# Minibinder variants against a Pneumocystis 4'-phosphopantetheinyl transferase domain-containing protein

The target was a 4'-phosphopantetheinyl transferase domain-containing protein from Pneumocystis, or possibly one domain of it.

Target sequence: MIRGIGIDIVCTNRIIKIFERRRTFVEKFCKRILRIDEQNTRPDLNDKNRLIFWICTRWAAKEAAFKAINFKQKLRWKDIQICKYENNQPYIQLWNKGKQAEQMKLSISHDGDYVIAFVIW

Starting binder: MTLEEKLEEARKMAEEIRKEKDDKERLRKVINLVRYLDEKGVFPNEIQEIKNELFEAMVDGDDEQLRKEAEKQFIKLTQLLSQ

Here is the predicted structure of the unmutated complex.
């Protein structure tokens, strides 16, 4: 049974402009938004295109997760972990007070300057 | 369901933000109000711009800049809801 759905779209150009002005934002984003295990998946700082995509997909996926839960649970940025199965299929692992909670289905697509994330709870 | 019902709920959320004294919790509530309006399709152009500005502040701002940005966007939200 589907308990909720969420979708979010992100324009990569906004992050590209920040990156070109000040690369230090990547550390702030990681520290503020990501779990440690997500931070360990960060692309090389010199691989601009991969890094921009990595940031945008995680932001879009987490926003979509917030929308799917729709205030039915208190949820923080670091309670949401973007994961991949061995076949590279993405999914979301939720965390509650340091323990693994339920998982959510996640689909990501991109075209041109846009990244879209869709989450099913 | 109706636009007026959506606005009524958003106004209740705005009142909870006004009562919130803790800066981090206040920010969380502002973001949640934006997510609600985005989900409901209310003020779609204005909400998209608010989302974009909050996103940039979350990514690049220090805590004080983010606090100020959240207050700026909350003022915009209350202006929209007073119509």
């Amino acid at each position: 049974m589907i308990r909720g759905i969420g979708i979010d779209i992100v324009c990569t150009n906004r992050i590209i402009k920040i990156f070109e002005r000040r690369r230090t934002f990547v550390e702030k984003f990681c520290k503020r938004i990501l779990r440690i295990d997500e931070q360990n998946t960060r692309p090389d700082l010199n691989d601009k295109n991969r890094l921009i995509f990595w940031i945008c997909t995680r932001w879009a996926a987490k926003e979509a997760a917030f929308k799917a839960i729709n205030f039915k649970q208190k949820l923080r940025w670091k309670d949401i972990q973007i994961c991949k199965y061995e076949n590279n299929q993405p999914y979301i692992q939720l965390w509650n007070k340091g323990k693994q909670a339920e998982q959510m289905k996640l689909s990501i697509s991109h075209d041109g300057d846009y990244v879209i994330a869709f989450v099913i709870w | 369901m109706t636009l007026e019902e959506k606005l009524e709920e958003a106004r209740k959320m705005a009142e909870e933000i006004r009562k919130e004294k803790d800066d981090k919790e206040r920010l969380r509530k502002v973001i949640n109000l934006v997510r609600y309006l985005d989900e409901k399709g209310v003020f779609p152009n204005e909400i998209q711009e608010i989302k974009n500005e909050l996103f940039e502040a979350m990514v690049d701002g220090d805590d004080e800049q983010l606090r100020k940005e959240a207050e700026k966007q909350f003022i915009k939200l209350t202006q929209l809801l007073s119509q």

Every structure and effect described here came from computational prediction of the interface, and none was measured.

## Binder helices 2 and 3

R35V/N52E was computed against the starting binder, the initial template, and came out strongly negative for predicted binding. Binder R35 had formed a salt bridge with target E63 and rested against F66, while binder N52 lay against target R14. The variant could not be placed reliably, so the damage could not be traced to either mutation.

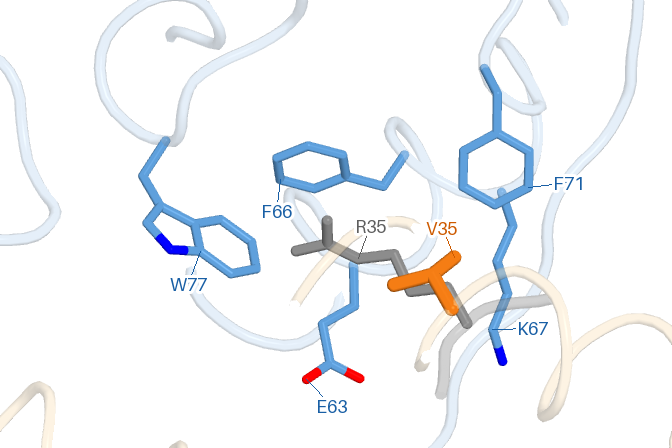
R35V near target E63, F66 and F71, with the old side chain in gray, the new one in orange and target residues in blue. Each close-up shows one of several predicted models, with close polar atoms joined by dashes; the text follows the consensus of the predictions, so the two can differ.

When R28K/E56Q went into the binder, predicted affinity fell steeply. In the template, binder R28 touched target K74 despite their shared positive charge, and binder E56 leaned on target I18. Both mutations were chemically mild, yet no trustworthy complex emerged to explain the drop.

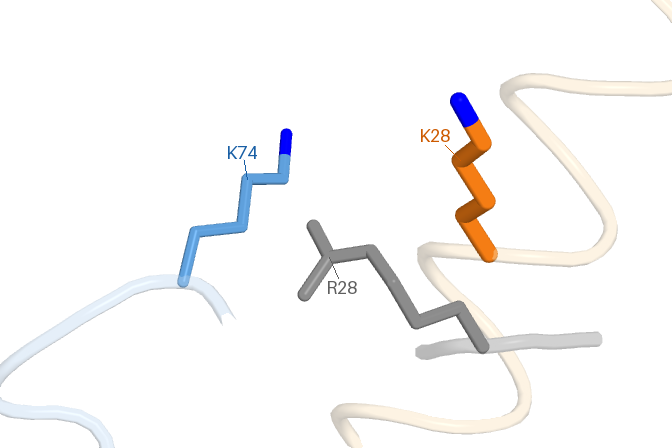
R28K beside target K74.

Set against the template, F55A was inferior in modelled binding. The binder's phenyl ring had covered target I15 and W59, whereas alanine reached only W59. Binder M58 also lost its packing against target R32 and W59. A methyl group was probably too small to fill this hydrophobic patch.

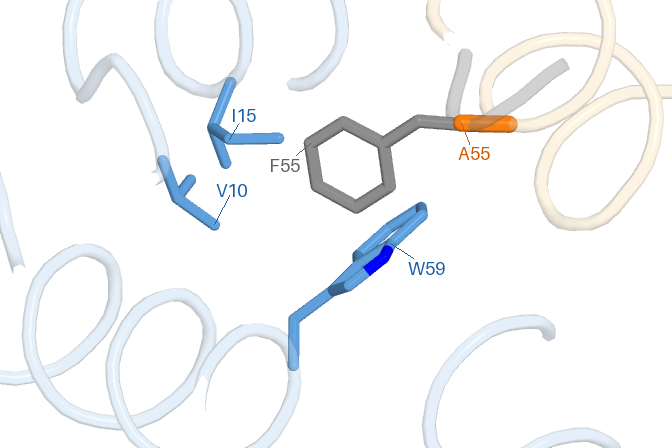
F55A with target V10, I15 and W59.

The calculation for V59K/D62T was negative for binding. Binder V59 had sat against target F25 and F29, while D62, in the binder loop after helix 3, only grazed target K28 and R32. A charge among aromatic rings was a plausible cost, but the variant's placement was uncertain and neither mutation was tested alone.

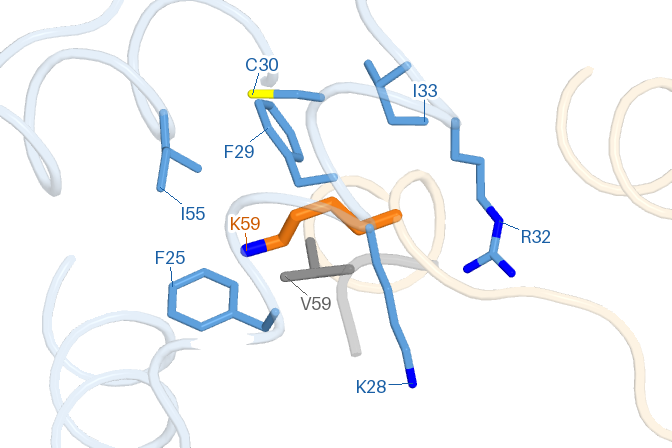
V59K, overlaid on the template's pose, among target F25, K28, F29, R32 and I33.

With R35L/F55M in the binder, predicted affinity held, and the template was kept. Binder L35 gave up the salt bridge but lay against target E63, F66 and F71, while binder K51 picked up a bridge to E63. Binder M55 kept target W59 and lost I15. Sizeable nonpolar side chains seemed tolerable at both sites, although a gain at one could have hidden a loss at the other.

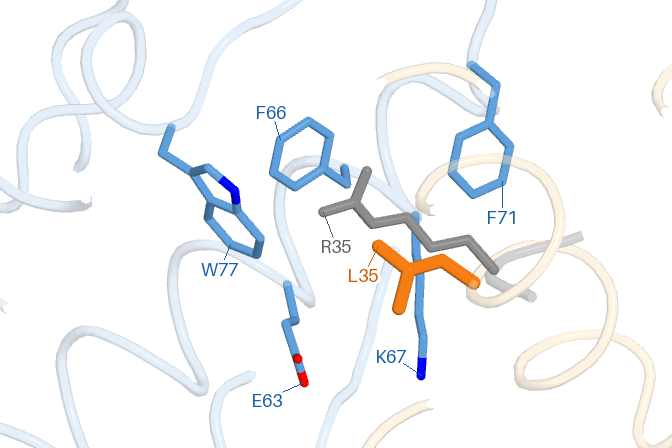
R35L with target E63, F66 and F71.

V59D proved far inferior to the template in predicted binding. No dependable bound arrangement was found, but this single mutation isolated the binder valine that had faced target F25 and F29. Stripping water from a carboxylate is expensive, and those rings presumably offered little in return.

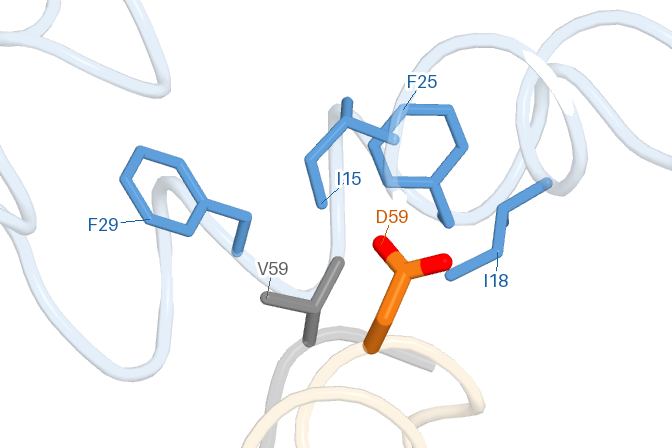
V59D, superimposed on the template's pose, near target I15, I18, F25 and F29.

## The charged rim of the site

Y36I/K51L was computed to be strongly negative for binding. Binder Y36 had rested on target F71, and binder K51 had paired with target D8 while sitting near the like-charged K67. Removing an aromatic contact and a salt bridge together may have been too much, though the modelled complex was too uncertain to show what replaced them.

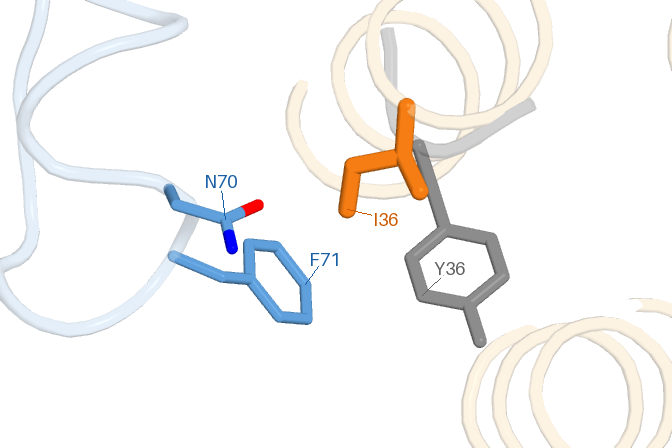
Y36I beside target N70 and F71.

Putting R28Q/E56Q into the binder lowered its expected affinity. Binder Q28 lost target K74 and found no lasting partner, and binder Q56 left target I18 and merely brushed R22. The binder shifted, breaking the salt bridges from its E25 and R35 to target K74 and E63, respectively. Both variants containing E56Q had fared poorly, but both also replaced R28, so the cause stayed ambiguous.

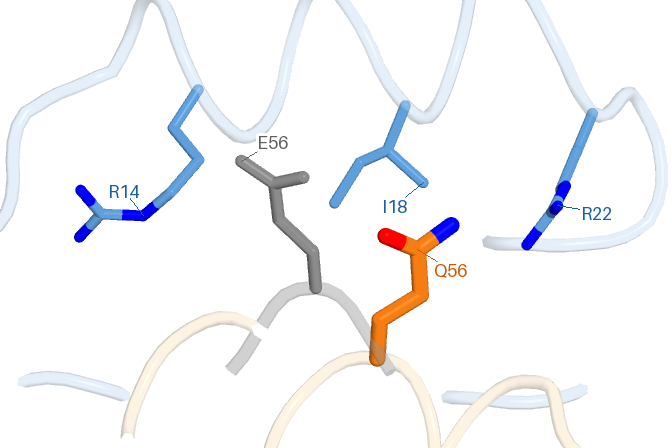
E56Q with target R14, I18 and R22.

Compared with the template, D60E/D62P was indistinguishable in predicted binding and was not adopted. Binder D60 had touched target I18 and F25 and formed a salt bridge with R22. The longer E60 lay along target R22, hydrogen-bonded to T24 and bridged to K28, while binder P62 made no consistent contact. The binder moved and lost contacts with target K74, so gains and losses may have cancelled.

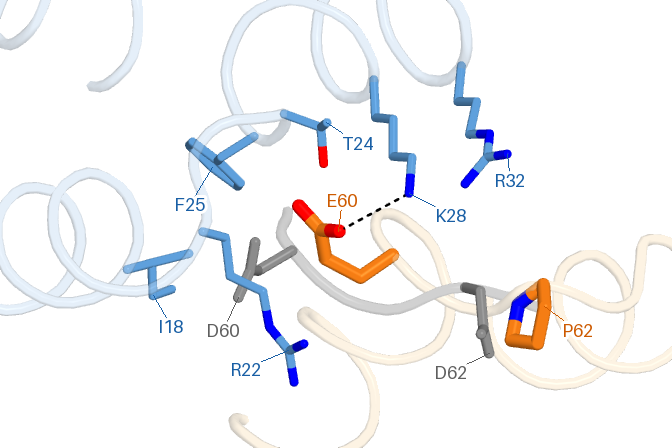
D60E/D62P near target R22, T24, F25, K28 and R32.

## Around target R14 and W59

Computed on its own, N52D was flat for binding, leaving the template unchanged. Binder D52 stayed against target R14 and added a salt bridge to it, while binder M58 and L66 lost their packing with target R32. The new ion pair may have earned little more than it cost in lost hydration.

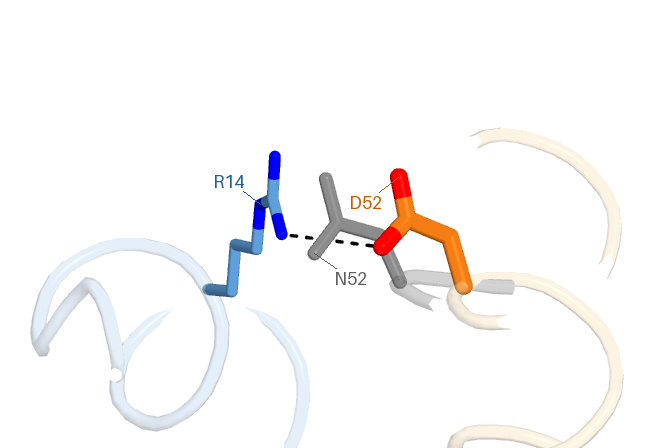
N52D beside target R14.

When N52Y went in instead, predicted affinity rose sharply, and this variant became the template. Asparagine had reached only target R14, but tyrosine spread across R14, I15 and W59 and hydrogen-bonded to the backbone of C11. Binder F55 also gained target F25 and F29, although binder A57 and M58 lost backbone hydrogen bonds to target R32. The ring probably filled hydrophobic space that neither asparagine nor aspartate could reach, with its hydroxyl suited to the polar edge.

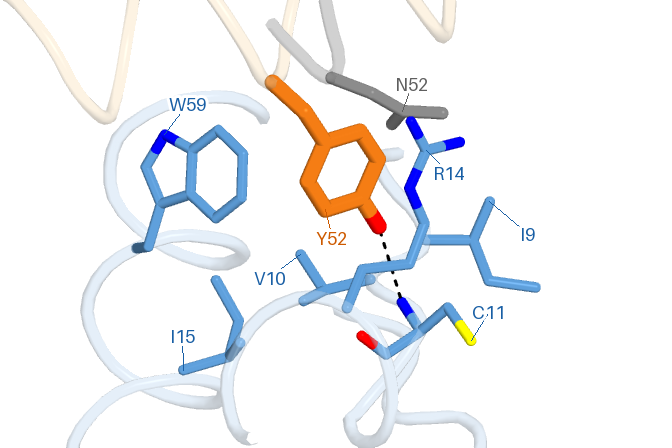
N52Y among target C11, R14, I15 and W59.

Against this new template, K51R/L66K was superior in modelled binding, and both mutations were carried forward. Binder R51 preserved the salt bridge to target D8 and the contact with W59, and added a hydrogen bond to the backbone of I9. Binder L66 had no stable partner by then, and K66 sat near the like-charged target R32. Arginine's broader hydrogen-bonding group offered the likelier explanation, but the two mutations were never separated.

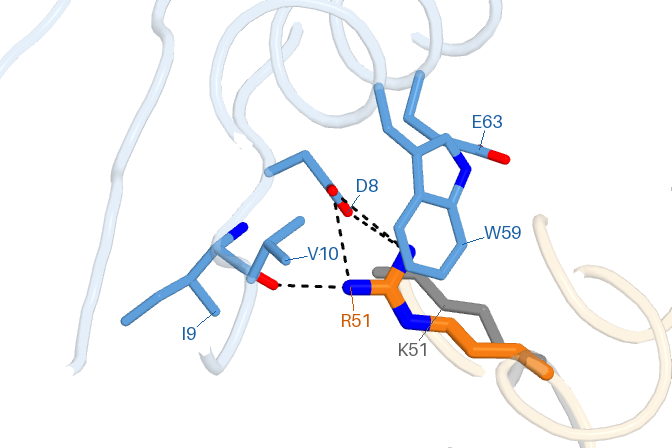
K51R with target D8, I9 and W59.

## Binder helix 3 and the target stretch from R22 to I33

Adding I31M/D60M raised predicted affinity, and the pair joined the template. Binder D60 had by then formed salt bridges with target R22 and K28 and a hydrogen bond with T24. M60 gave these up, lying across target R22, T24, F25 and K28 with a backbone hydrogen bond to R32. Methionine may have suited the nonpolar stems of the basic side chains. Binder position 31 went from no regular contact to skimming target E63 and W77, so it could have contributed too.

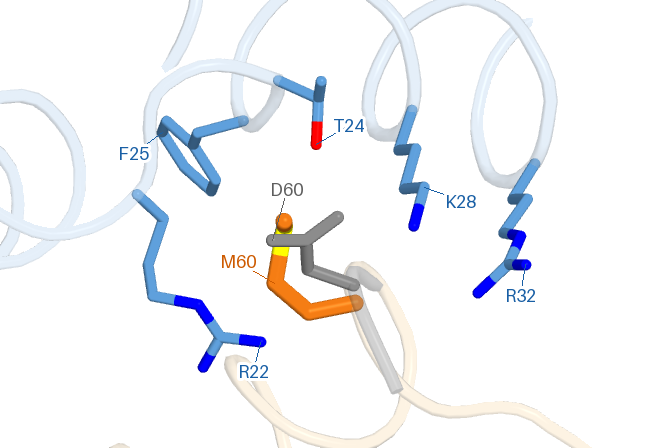
D60M against target R22, T24, F25, K28 and R32.

The prediction for Y52D/M60N was negative for binding relative to the template. Binder D52 formed a salt bridge with target R14 but lacked tyrosine's contacts with C11, I15 and W59, and binder N60 retained only target R22. Short polar side chains apparently covered too little surface, consistent with the earlier single mutations at position 52.

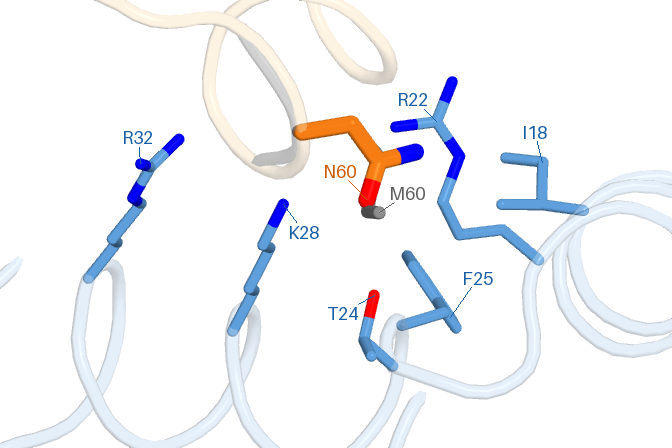
M60N near target R22, T24, F25 and K28.

Y36W/F55Y was inferior to the template in computed binding. Binder W36 still rested on target F71, as tyrosine had. Binder Y55 kept target W59 and hydrogen-bonded to E63, but lost I15, F25 and F29. The hydroxyl may have drawn the ring away from the hydrophobic patch toward a polar partner, although a cost from W36 could not be excluded.

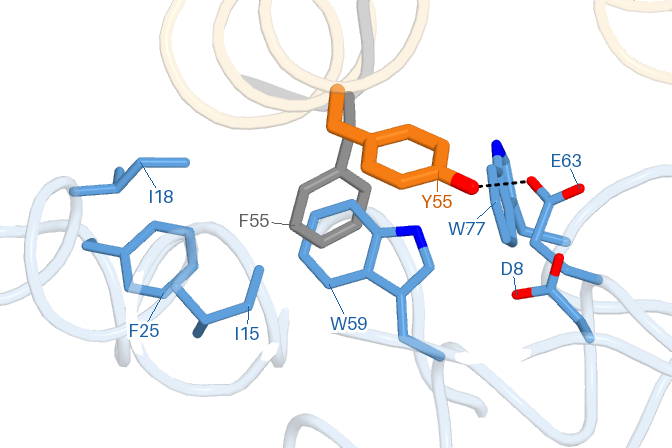
F55Y among target I15, F25, W59 and E63.

With V59Q in the binder, expected affinity dropped sharply. Binder Q59 kept valine's contacts with target F25, F29 and I33 and the backbone hydrogen bond to R32. It lost target K28, and binder M60 lost its own backbone bond to R32. These modest changes hardly explained the size of the drop. Burial of a polar group was a likely cause, fitting the lysine and aspartate variants here.

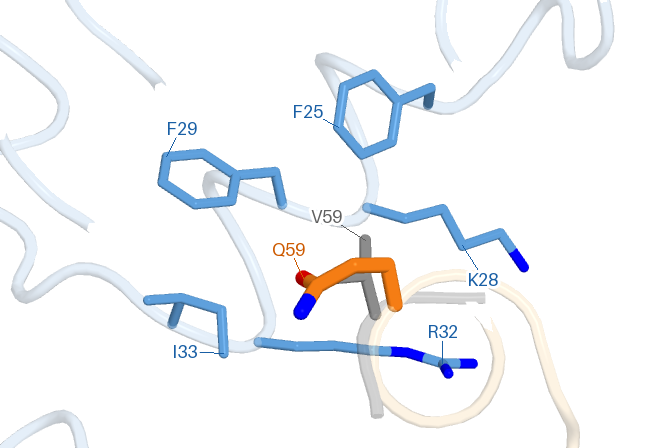
V59Q with target F25, K28, F29, R32 and I33.

## Binder helix 2 near target K67 and K74

E39D/K76I was calculated to be flat for binding and was not retained. Binder E39 had only brushed target I5 and K67, and D39 settled against K67 with no evident benefit. Binder position 76, on helix 4, had no persistent target contact as either residue.

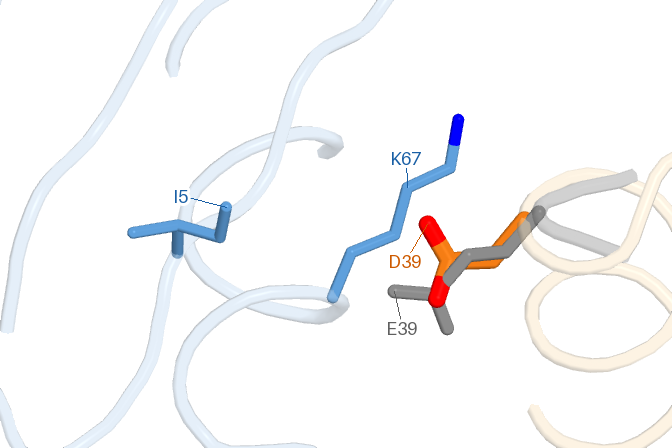
E39D beside target I5 and K67.

Set against the template, R28W/R51L showed inferior predicted binding. Binder W28 exchanged the like-charge contact with target K74 for packing against F66, R76 and W77. Binder L51, however, lost the salt bridge to target D8 and the hydrogen bond to I9, and scarcely reached W59. That loss may have outweighed anything tryptophan added, echoing the earlier variant with leucine at 51, though neither isolated it.

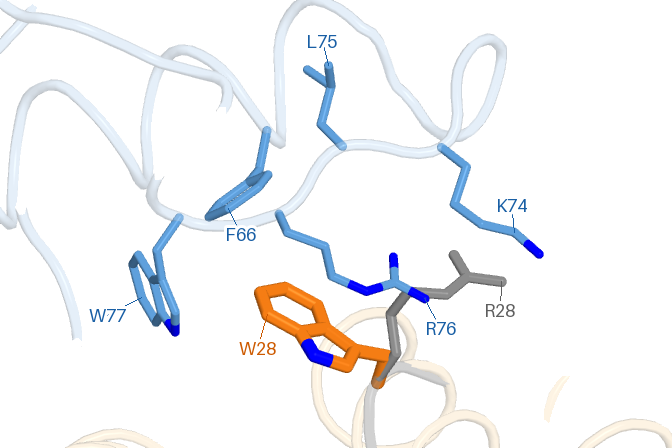
R28W near target F66, K74, R76 and W77.

## The interface as a whole

The best design carried I31M/K51R/N52Y/D60M/L66K. It was predicted to bind far better than the start, with a confidently modelled interface.

Final binder: MTLEEKLEEARKMAEEIRKEKDDKERLRKVMNLVRYLDEKGVFPNEIQEIRYELFEAMVMGDDEQKRKEAEKQFIKLTQLLSQ

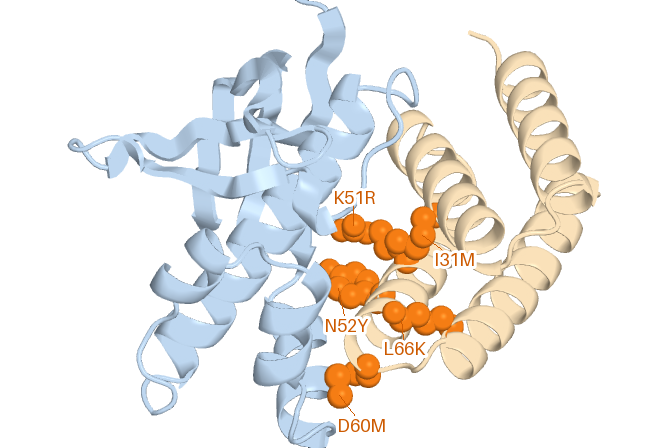
The whole final complex, with the target in pale blue, the binder in pale orange and side chains that differ from the start as orange spheres.

The predictions favored a largely hydrophobic face on binder helix 3, laid over target I15, F25, F29 and W59. The clearest preferences were tyrosine at binder position 52, combining ring packing with a hydrogen bond to the target backbone, and nonpolar valine at 59. Position 55 suited a large hydrophobic residue such as phenylalanine, with methionine tolerated alongside R35L.

Around that core, they favored binder arginine at 51, facing target D8 and I9, and methionine at 60, across target R22, T24, F25 and K28, though each arrived with a second mutation. On helix 2, binder N32 and Y36 rested on target F71, and binder E25, R35 and D38 supplied salt bridges, of which the one from R35 appeared replaceable.

The changes to avoid, by these predictions, were polar or charged residues at binder position 59, alanine at 55 and, less certainly, tyrosine at 55 or leucine at 51. A new salt bridge alone was no assurance of improvement, and at position 52, covering the target's nonpolar surface appeared to matter much more.